# Mutating an antibody Fv against a helix-turn-helix domain protein

The target is a helix-turn-helix domain protein: MPYHFASRKELEDFIQSEVLGVAETLEILGVTYQRLSKLIESGRITPIKSFQKDKLFFRIDVEALAQELKELRKKYRPYDAE

The starting Fv, numbered sequentially along each chain: VH: QVQLVESGGNVVQPGRSLRLSCTASGFKFSKYGMHWVRQAPDKGLEWVAIIRYVDNKQFYADSVKGRFTISRDNSKDTLYLQMNSLRAEDTAVYYCAKRGKSRSQRYDMFVWGQGTTVTVSS VL: DIQMTQSPSTLSASVGDRVTITCRASQSIEYLLAWYQQKPGKAPKLLIYKADDLQSGVPSRFSGSGSGTEFTLTISGLQPDDFATYYCQQYAGPYTFGQGTKVEIK

The two are predicted to dock like this:
Amino acid sequence: MPYHFASRKELEDFIQSEVLGVAETLEILGVTYQRLSKLIESGRITPIKSFQKDKLFFRIDVEALAQELKELRKKYRPYDAE
Amino acid sequence: QVQLVESGGNVVQPGRSLRLSCTASGFKFSKYGMHWVRQAPDKGLEWVAIIRYVDNKQFYADSVKGRFTISRDNSKDTLYLQMNSLRAEDTAVYYCAKRGKSRSQRYDMFVWGQGTTVTVSS
Amino acid sequence: DIQMTQSPSTLSASVGDRVTITCRASQSIEYLLAWYQQKPGKAPKLLIYKADDLQSGVPSRFSGSGSGTEFTLTISGLQPDDFATYYCQQYAGPYTFGQGTKVEIK
């Protein structure tokens, strides 16, 4: 589905809310940078753009992966206090 | 515009309990991981806990594990820290915090509240 | 957890001095390191992110360097406003801070 932005401000607001850097991505996923690198290498998540010292991700992709990782943690740790 | 206001700090005796609150405004609270960070008098910053928004999973620093519980109520835009079995070394200013956002991609930065002071004295 | 060790813990300097603060991580954090300045009674202020990227509005006399496990904050030409405590923070995993470096008037 195409995205539609009626103004520059709408586009800027979208980018601020829906495009994440590495720091926020790590926080949402609850993983270390080394684990994120492996997830990228394996294709479990793909950055929309990479720079020398950062990568950009869509929030929807990060949230989907976070949910997938949550389900795997439950499966392998069924007696977690939570 | 973004505001984080902590409350509930008090002077208490060791072994007692205290509950801190942090009221948030100016952002979609339910879409952020929320943190507690503390600073003892004349000491450095110590990260205490996070609650993630995707699954409400909590993580704690070793120094507070088993004694502190972080929680949130998205209907009230409020973050909590339940502190049990308080010790003298828990004396600190407690800040709630979240990752920042700006047009210049300042999302590596914490946005901090003003802090609330907890004093544990015998 | 990734431990951050700062040195020195206290540093005495004069206006105009060049000061250097170091931060060592217990394992590689790549470039995922920030430097903060804190004055008494105030929340920390971001100076440097991604190891060497200067935050907007921060004077150019502040600079960062390093990657992996060794990082340096440098203040070239120390000013009266720079007497404060400085912290490094890693964000490659569960967030941890260095112990802090207090920069005092000599």
């Amino acid at each position: 589905m195409p995205y539609h932005f009626a103004s520059r401000k709408e586009l800027e607001d979208f980018i601020q809310s829906e495009v994440l850097g590495v720091a926020e991505t790590l926080e949402i996923l609850g993983v270390t940078y080394q684990r994120l690198s492996k997830l990228i290498e394996s294709g479990r998540i793909t950055p929309i753009k990479s720079f020398q010292k950062d990568k950009l991700f869509f929030r929807i992709d990060v949230e989907a992966l976070a949910q997938e990782l949550k389900e795997l943690r439950k499966k392998y740790r069924p007696y977690d206090a939570e | 515009q973004v505001q984080l206001v902590e409350s509930g700090g008090n002077v208490v005796q060791p072994g007692r309990s205290l509950r801190l609150s942090c009221t948030a405004s100016g952002f979609k609270f339910s879409k952020y991981g929320m943190h507690w960070v503390r600073q003892a008098p004349d000491k450095g910053l110590e990260w205490v806990a996070i609650i993630r928004y995707v699954d409400n999973k909590q993580f704690y620093a070793d120094s507070v594990k088993g004694r502190f519980t972080i929680s949130r109520d998205n209907s009230k835009d409020t973050l909590y820290l339940q502190m049990n079995s308080l010790r003298a070394e828990d004396t600190a200013v407690y800040y709630c915090a979240k990752r920042g956002k700006s047009r210049s991609q300042r999302y590596d930065m914490f946005v901090w509240g003003q802090g609330t002071t907890v004093t544990v004295s015998s | 957890d990734i431990q951050m060790t700062q040195s020195p813990s206290t540093l005495s300097a004069s206006v105009g001095d060049r000061v250097t603060i170091t931060c060592r991580a217990s394992q590689s954090i790549e470039y995922l390191l920030a430097w903060y300045q804190q004055k008494p009674g105030k929340a920390p202020k971001l100076l440097i992110y991604k190891a060497d990227d200067l935050q907007s509005g921060v004077p150019s006399r502040f600079s960062g360097s390093g990657s992996g496990t060794e990082f340096t904050l440098t203040i070239s030409g120390l000013q009266p406003d720079d007497f404060a405590t400085y912290y490094c923070q890693q964000y490659a995993g569960p967030y941890t801070f260095g112990q802090g470096t207090k920069v005092e008037i000599k």

All structures and outcomes here are computed, so each result forecasts a change in binding that nobody has measured.

## Heavy CDR2

Problem: What happens when the starting design takes the mutation heavy Y53R?

Solution: It comes out behind in the prediction. Heavy Tyr53 packs against the target's Ile28 and Glu63 and hydrogen-bonds to Arg59 and Glu63. Arginine might pair with that glutamate, but it lacks the ring and brings a positive charge toward Arg59. The variant cannot be placed reliably, so this explanation is tentative. The start remains the working design.

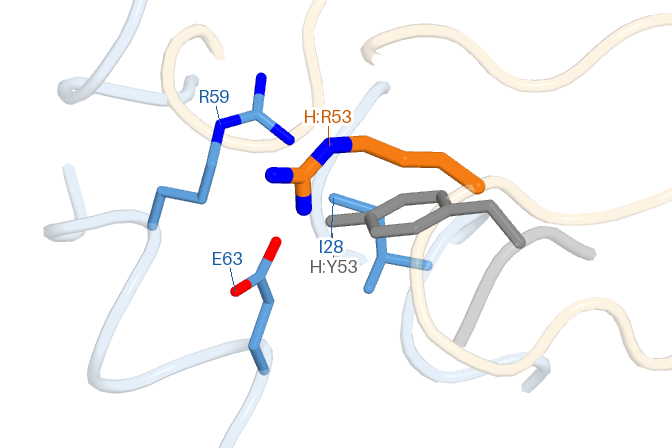
Heavy Y53R laid onto the earlier pose near target Ile28, Arg59 and Glu63, with the old side chain gray, the new one orange and target residues blue. Dashes in these pictures mark polar contacts in a single prediction; the text follows the consensus of the predictions, so the two can differ.

Problem: How do two smaller polar residues fare in heavy R52T/Y53Q?

Solution: Predicted affinity decreases. Besides the tyrosine, this step removes heavy Arg52, which hydrogen-bonds to the backbone of target Leu29 and rests against Gly30, though it also lies near the like-charged Arg73. The new pose is uncertain, and the loss cannot be divided between the mutations.

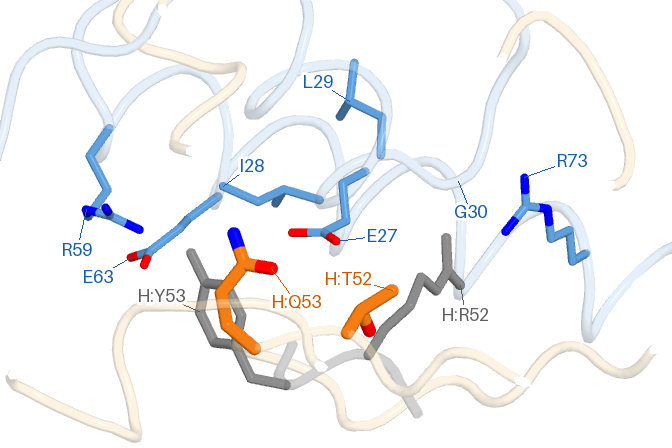
Heavy R52T/Y53Q laid onto the earlier pose, with target Glu27 to Gly30, Arg59, Glu63 and Arg73.

Problem: What about another aromatic ring, heavy Y53W?

Solution: This too is predicted to impair binding, again without a trustworthy pose. Tryptophan is bulkier and has no hydroxyl, which suggests that the site around target Ile28, Arg59 and Glu63 suits tyrosine's particular shape and hydrogen bonding.

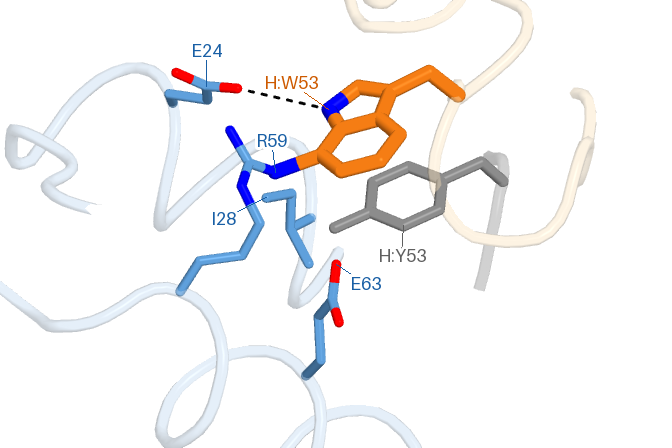
Heavy Y53W with target Glu24, Ile28, Arg59 and Glu63.

Problem: What does reversing a charge with heavy K57E do?

Solution: It is predicted to improve binding. The lysine has no stable contact with the target, whereas the glutamate forms a salt bridge with target Arg73. This patch also carries Lys70, so an acid plausibly suits it better than a base. Elsewhere, heavy Arg52 gains a hydrogen bond to the backbone of target Glu27, and heavy Val54 reaches Gln67. Light Tyr31 bonds to the backbone of target Lys53, while light Lys50 stops packing against that residue. K57E enters the working design.

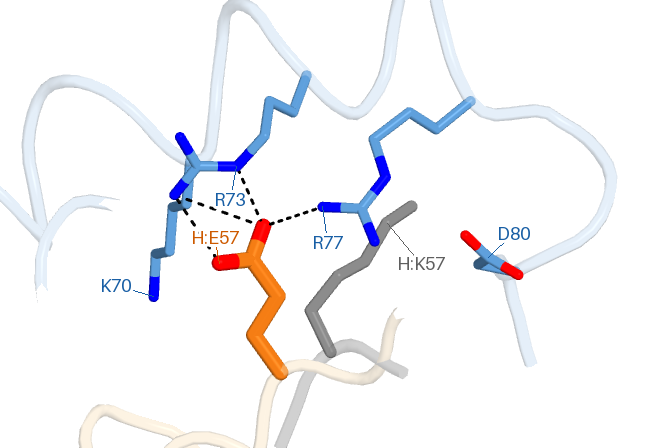
Heavy K57E with target Lys70, Arg73, Arg77 and Asp80.

## The CDR3 and CDR1 loops

Problem: In heavy CDR3, what follows from K101W?

Solution: The mutation is predicted to be neutral. Heavy Lys101 forms a salt bridge with target Glu24, hydrogen-bonds to the backbone of Ser17 and packs against both, but sits close to Arg59. Tryptophan trades all this for packing on Gln16. Heavy Lys31 gains a backbone hydrogen bond to target Arg59, and light Tyr31 loses its bond to Lys53. Gains and losses may simply cancel, and the working design keeps its lysine.

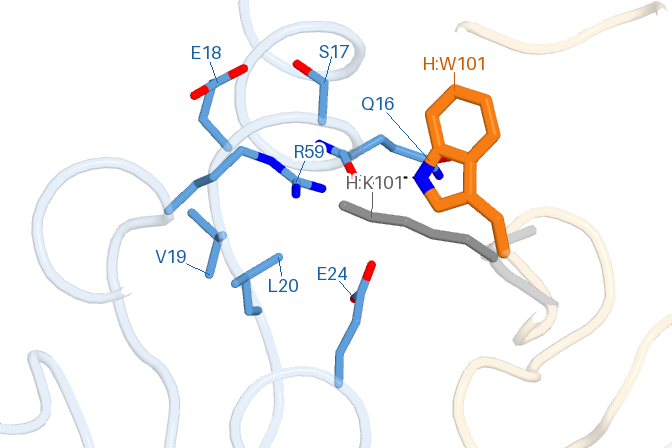
Heavy K101W with target Gln16 to Leu20, Glu24 and Arg59.

Problem: How does the light chain respond to L32R/Y91I, in CDR1 and CDR3?

Solution: The variant is predicted to bind much more weakly. Light Leu32 lies against the target's Val22 and Tyr33, and light Tyr91 against Ala23. Putting a charge on this largely nonpolar surface could be costly, as could removing the ring. With both changed and no dependable pose, neither can be singled out.

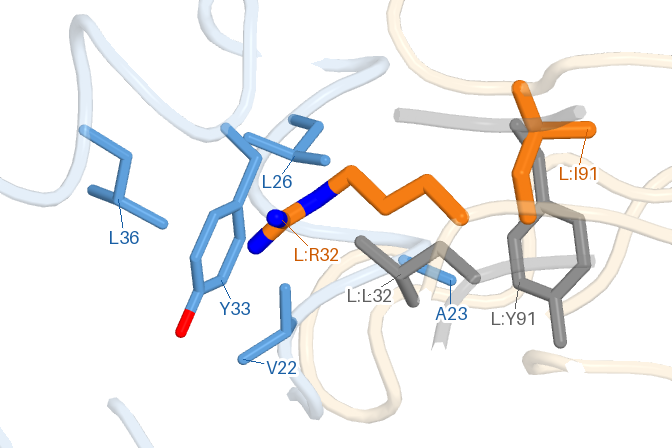
Light L32R/Y91I laid onto the earlier pose, with target Val22, Ala23, Leu26, Tyr33 and Leu36.

Problem: What if a glycine in heavy CDR1 acquires a long side chain, G33R?

Solution: The prediction puts it behind the working design. Heavy Gly33 only grazes target Glu27. Arginine forms salt bridges with Glu24 and Glu27 and packs on Glu27 and Ile28, although it also approaches Arg59. Its neighbors pay for this: heavy Lys31 loses its salt bridge to target Glu63, heavy His35 its packing on Glu27, and heavy Arg52 its packing on Gly30. There is probably too little room here, even for a complementary charge.

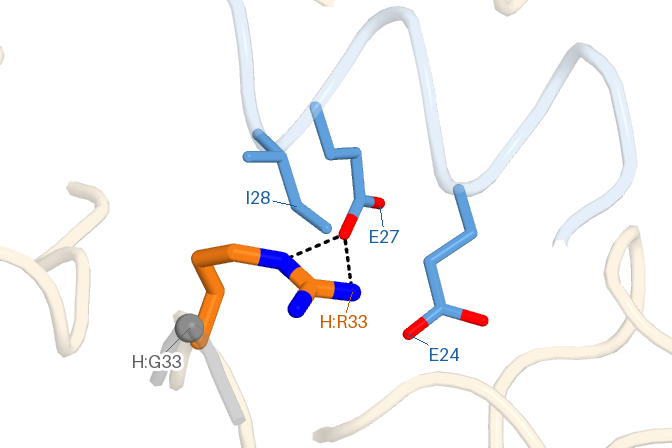
Heavy G33R with target Glu24, Glu27 and Ile28.

## Heavy CDR2 and its neighbors

Problem: What is the effect of removing a side chain with heavy D55G?

Solution: It is predicted to be deleterious. Heavy Asp55 hydrogen-bonds to target Gln67, and both packs and pairs its charge with Lys70. Glycine holds no lasting contact, and the Fv shifts. Heavy Arg52 finds a salt bridge with target Glu27, but heavy His35 lets go of that residue and heavy Lys31 loses Glu63. The aspartate appears to help fix the loop against this helix.

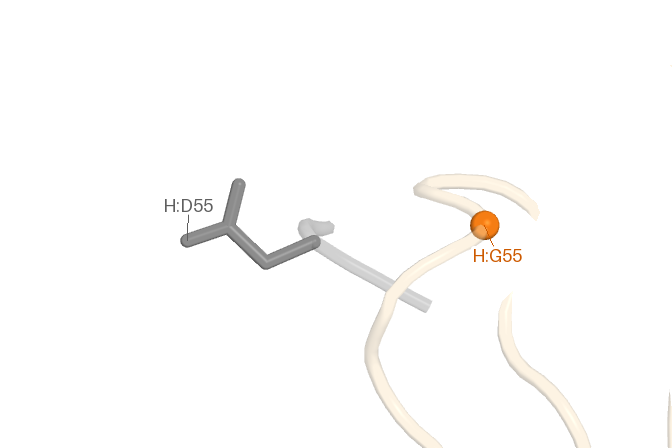
Heavy D55G, with the old binder laid onto the new pose and no target residue near enough to draw.

Problem: How does heavy Y53R behave now that heavy Glu57 is present?

Solution: Predicted affinity decreases sharply. The Fv moves, and the arginine, instead of taking over tyrosine's contacts with target Ile28, Arg59 and Glu63, merely brushes Gln16. Heavy Lys31 and His35 lose their target partners, Glu63 and Glu27. New packing, from heavy Gln105 on target Asp54 and light Ile2 on target Thr32, evidently does not compensate.

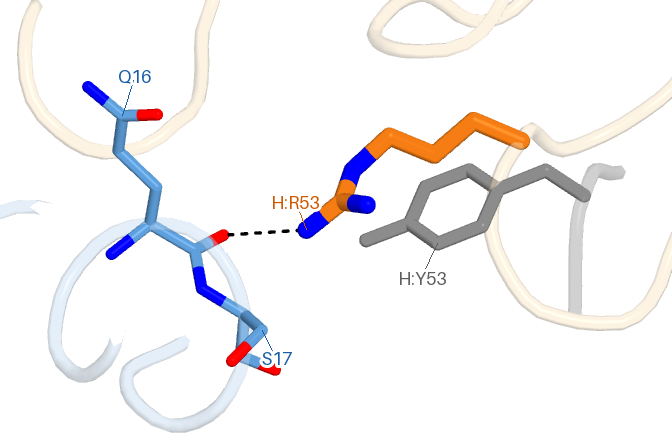
Heavy Y53R, with the old binder laid onto the new pose, near target Gln16 and Ser17.

Problem: And lysine at the same position, heavy Y53K?

Solution: It comes out far behind in the prediction. Lysine finds no steady partner, the pose shifts, and heavy Lys31 and His35 lose the same contacts, while light Ile2 and Gln27 meet target Thr32. Taken together, the substitutions suggest that heavy Tyr53 anchors the pose by combining a well-fitting ring with a hydroxyl. It stays in the working design.

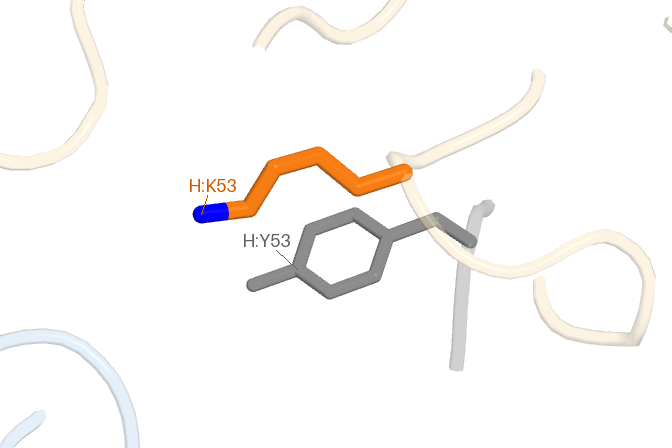
Heavy Y53K, with the old binder laid onto the new pose and no target residue within drawing range.

## Heavy CDR1 and CDR3, with light CDR1

Problem: What does exchanging one ring for another, heavy Y32H, do?

Solution: The mutation is predicted to be beneficial. Neither residue touches the target consistently. Light Lys50 regains its packing on target Lys53, and light Tyr31 loses its hydrogen bond there, but these contacts do not explain the result. An effect on the shape of heavy CDR1 is one possibility. Y32H joins K57E in the working design.

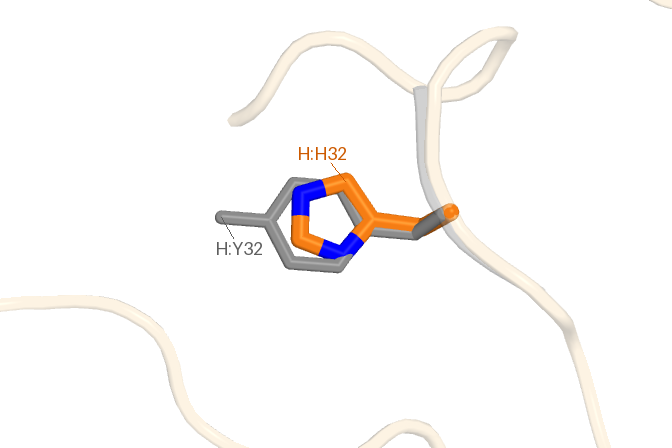
Heavy Y32H, with no target residue close enough to draw.

Problem: What about the same exchange in heavy CDR3, Y107H?

Solution: Predicted affinity is essentially unchanged. Heavy Tyr107 packs on target Ala23, Glu24 and Glu27 and hydrogen-bonds to Glu27. Histidine packs on Gly21, Ala23 and Glu24 but gives up Glu27, which gains a salt bridge from heavy Arg99. That replacement may be why the tyrosine seems dispensable. The mutation is not carried forward.

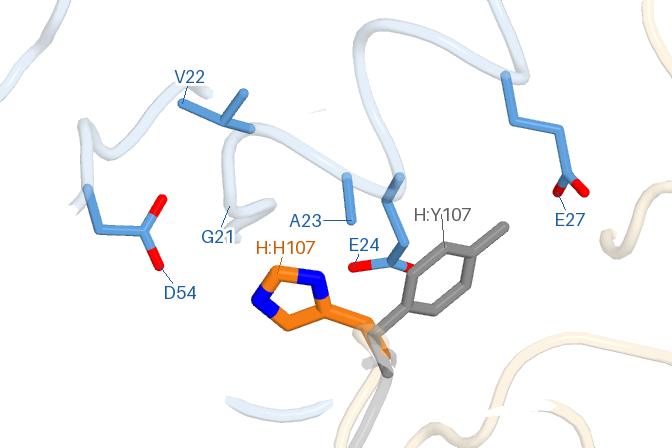
Heavy Y107H with target Gly21 to Glu24, Glu27 and Asp54.

Problem: How does a short acid fare in heavy G33D?

Solution: It is predicted to impair binding severely. Where glycine scarcely meets target Glu27, aspartate presses a like charge against it. The pose moves, and heavy Lys31, Arg52 and Val54 lose contacts with target Glu63, Gly30 and Ala66, respectively. Since both charges lose at this position, crowding is the likely common cause, with repulsion adding to it here.

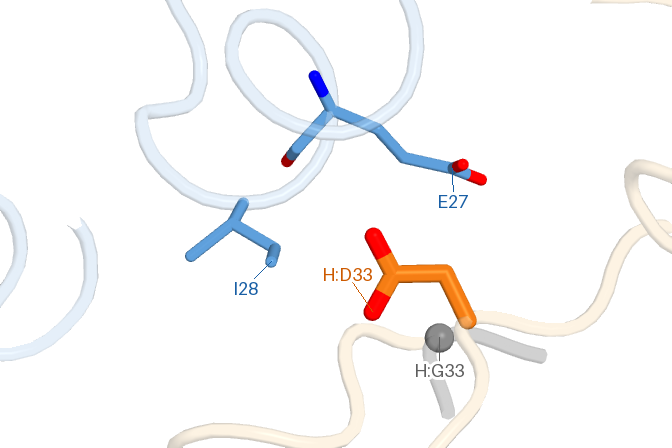
Heavy G33D with target Glu27 and Ile28.

Problem: What results from an aspartate in each chain, heavy Y107D/light E30D?

Solution: The pair is predicted to bind more tightly. Heavy Asp107 gives up tyrosine's contacts with target Ala23 and Glu27, but still packs on Glu24 and hydrogen-bonds to its backbone, despite the nearby negative charges of Glu24 and Asp54. Light Asp30 packs on target Tyr33, as the glutamate did, and light Tyr31 recovers its bond to the backbone of target Lys53. These hydrogen bonds may outweigh the repulsion, but neither mutation is tested alone, so the credit belongs to the pair. Both enter the working design.

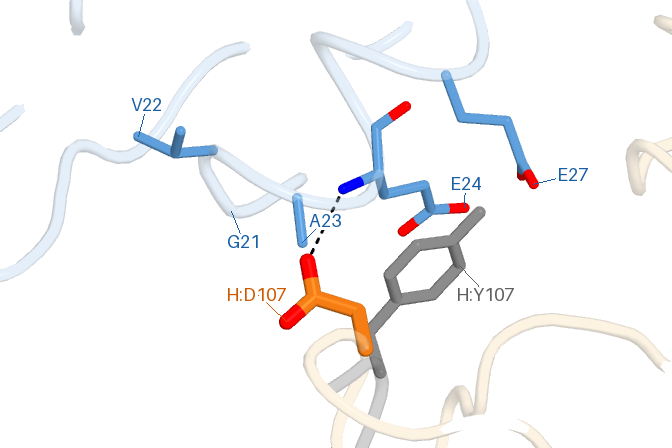
Heavy Y107D with target Gly21 to Glu24 and Glu27.

## Heavy CDR3 and the adjoining heavy loops

Problem: What happens with heavy V54N/D108Y, spanning CDR2 and CDR3?

Solution: The prediction shows a large decrease in affinity. Heavy Val54 packs on target Ala66 and Gln67, whereas the polar asparagine only skims Ile28 and Ala66. Heavy Asp108 sits near the like-charged target Asp54, and the tyrosine replacing it hardly reaches Ala23. Heavy Lys31 also loses its salt bridge to target Glu63, and heavy His35 its packing on Glu27. Either mutation could contribute.

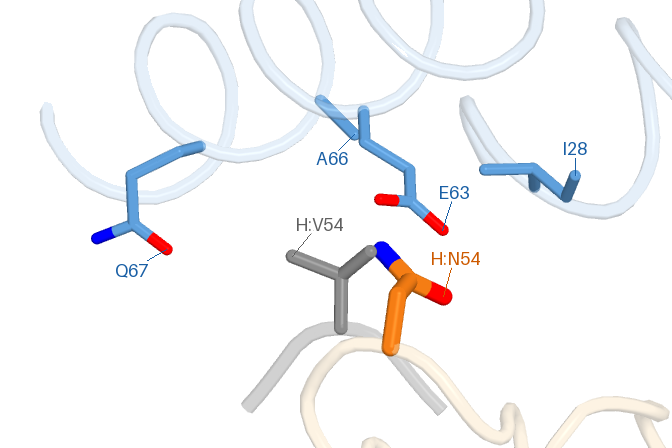
Heavy V54N with target Ile28, Glu63, Ala66 and Gln67.

Problem: What does heavy D108Y do alone?

Solution: It is predicted to be deleterious, though less so than the pair. The like-charge encounter with target Asp54 goes, but tyrosine makes no stable contact. Heavy Arg99 gains packing on target Glu24, while heavy Asp107 loses it, heavy Lys101 no longer packs on Ser17, and light Ser28 loses its backbone hydrogen bond to Gln34. Heavy Asp108 may support the shape of CDR3. The comparison also suggests that V54N adds a cost of its own.

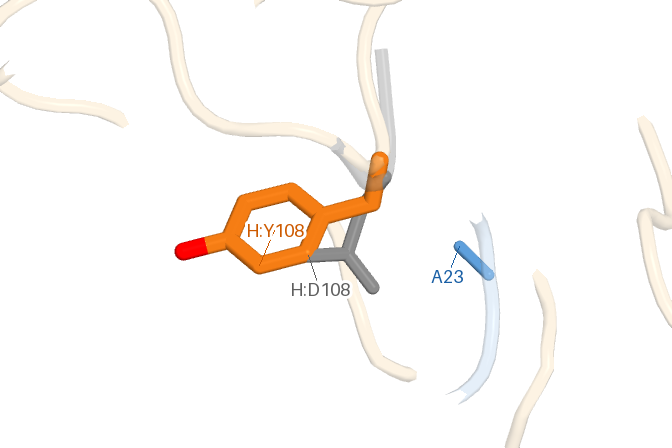
Heavy D108Y with target Ala23.

Problem: What comes of turning two lysines into aromatics, heavy K31Y/K101F?

Solution: This variant is predicted to bind far more weakly. Heavy Lys31 gives up its salt bridge with target Glu63 for a tyrosine that just grazes Arg59. Heavy Lys101 gives up its salt bridge with target Glu24, its packing on Ser17 and its hydrogen bonds to the backbone of Gln16 and Val19, leaving phenylalanine in faint contact with Glu24. Neither ring appears to replace what is lost. Because K101W was neutral earlier, K31Y is a suspect, but this step does not isolate it.

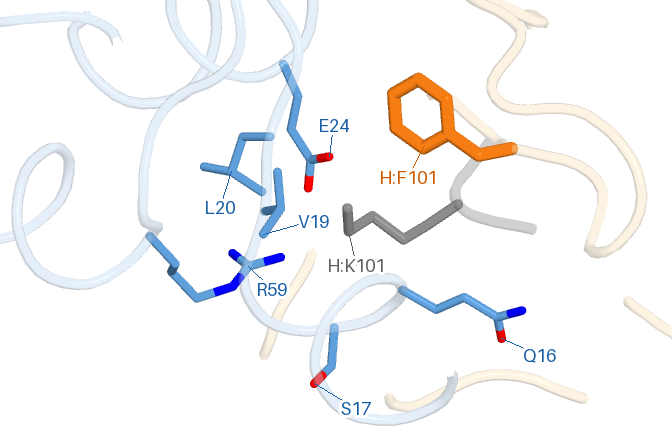
Heavy K101F with target Gln16, Ser17, Val19, Leu20, Glu24 and Arg59.

## What the target asks of a binder

The best design carries heavy Y32H/K57E/Y107D and light E30D. It comes out far ahead of the start in the prediction, and its interface is modelled with confidence.

Its sequence is: VH: QVQLVESGGNVVQPGRSLRLSCTASGFKFSKHGMHWVRQAPDKGLEWVAIIRYVDNEQFYADSVKGRFTISRDNSKDTLYLQMNSLRAEDTAVYYCAKRGKSRSQRDDMFVWGQGTTVTVSS VL: DIQMTQSPSTLSASVGDRVTITCRASQSIDYLLAWYQQKPGKAPKLLIYKADDLQSGVPSRFSGSGSGTEFTLTISGLQPDDFATYYCQQYAGPYTFGQGTKVEIK

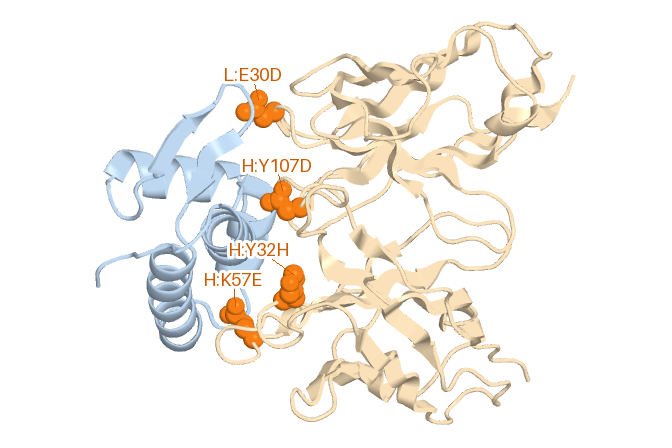
The whole final complex, with the target pale blue, the binder pale orange and side chains that differ from the start as orange spheres.

The predictions favor tyrosine at heavy 53, set against target Ile28, Arg59 and Glu63, and glycine at heavy 33, beside target Glu27. That glutamate also receives a hydrogen bond from heavy His35, and many losing variants disturb this contact or the salt bridge between heavy Lys31 and target Glu63.

They favor acids at heavy 55 and 57, facing target Lys70 and Arg73, with a small nonpolar valine at heavy 54 against Ala66. Histidine at heavy 32 is preferred for reasons the contacts leave open, and aspartates at heavy 107 and light 30 are supported as a pair. In the modelled light chain, Leu32 and Tyr91 cover target Val22, Ala23 and Tyr33, while Lys50 pairs with target Asp54, and Asp52 and Asp53 with target Lys53.

The predictions argue against replacing heavy Tyr53, crowding heavy 33, changing both light Leu32 and Tyr91 as tried here, or trading both heavy Lys31 and Lys101 for rings. They also favor keeping heavy Asp108 despite the like charge nearby. Against this target, a new salt bridge seems to help when the surrounding contacts survive it.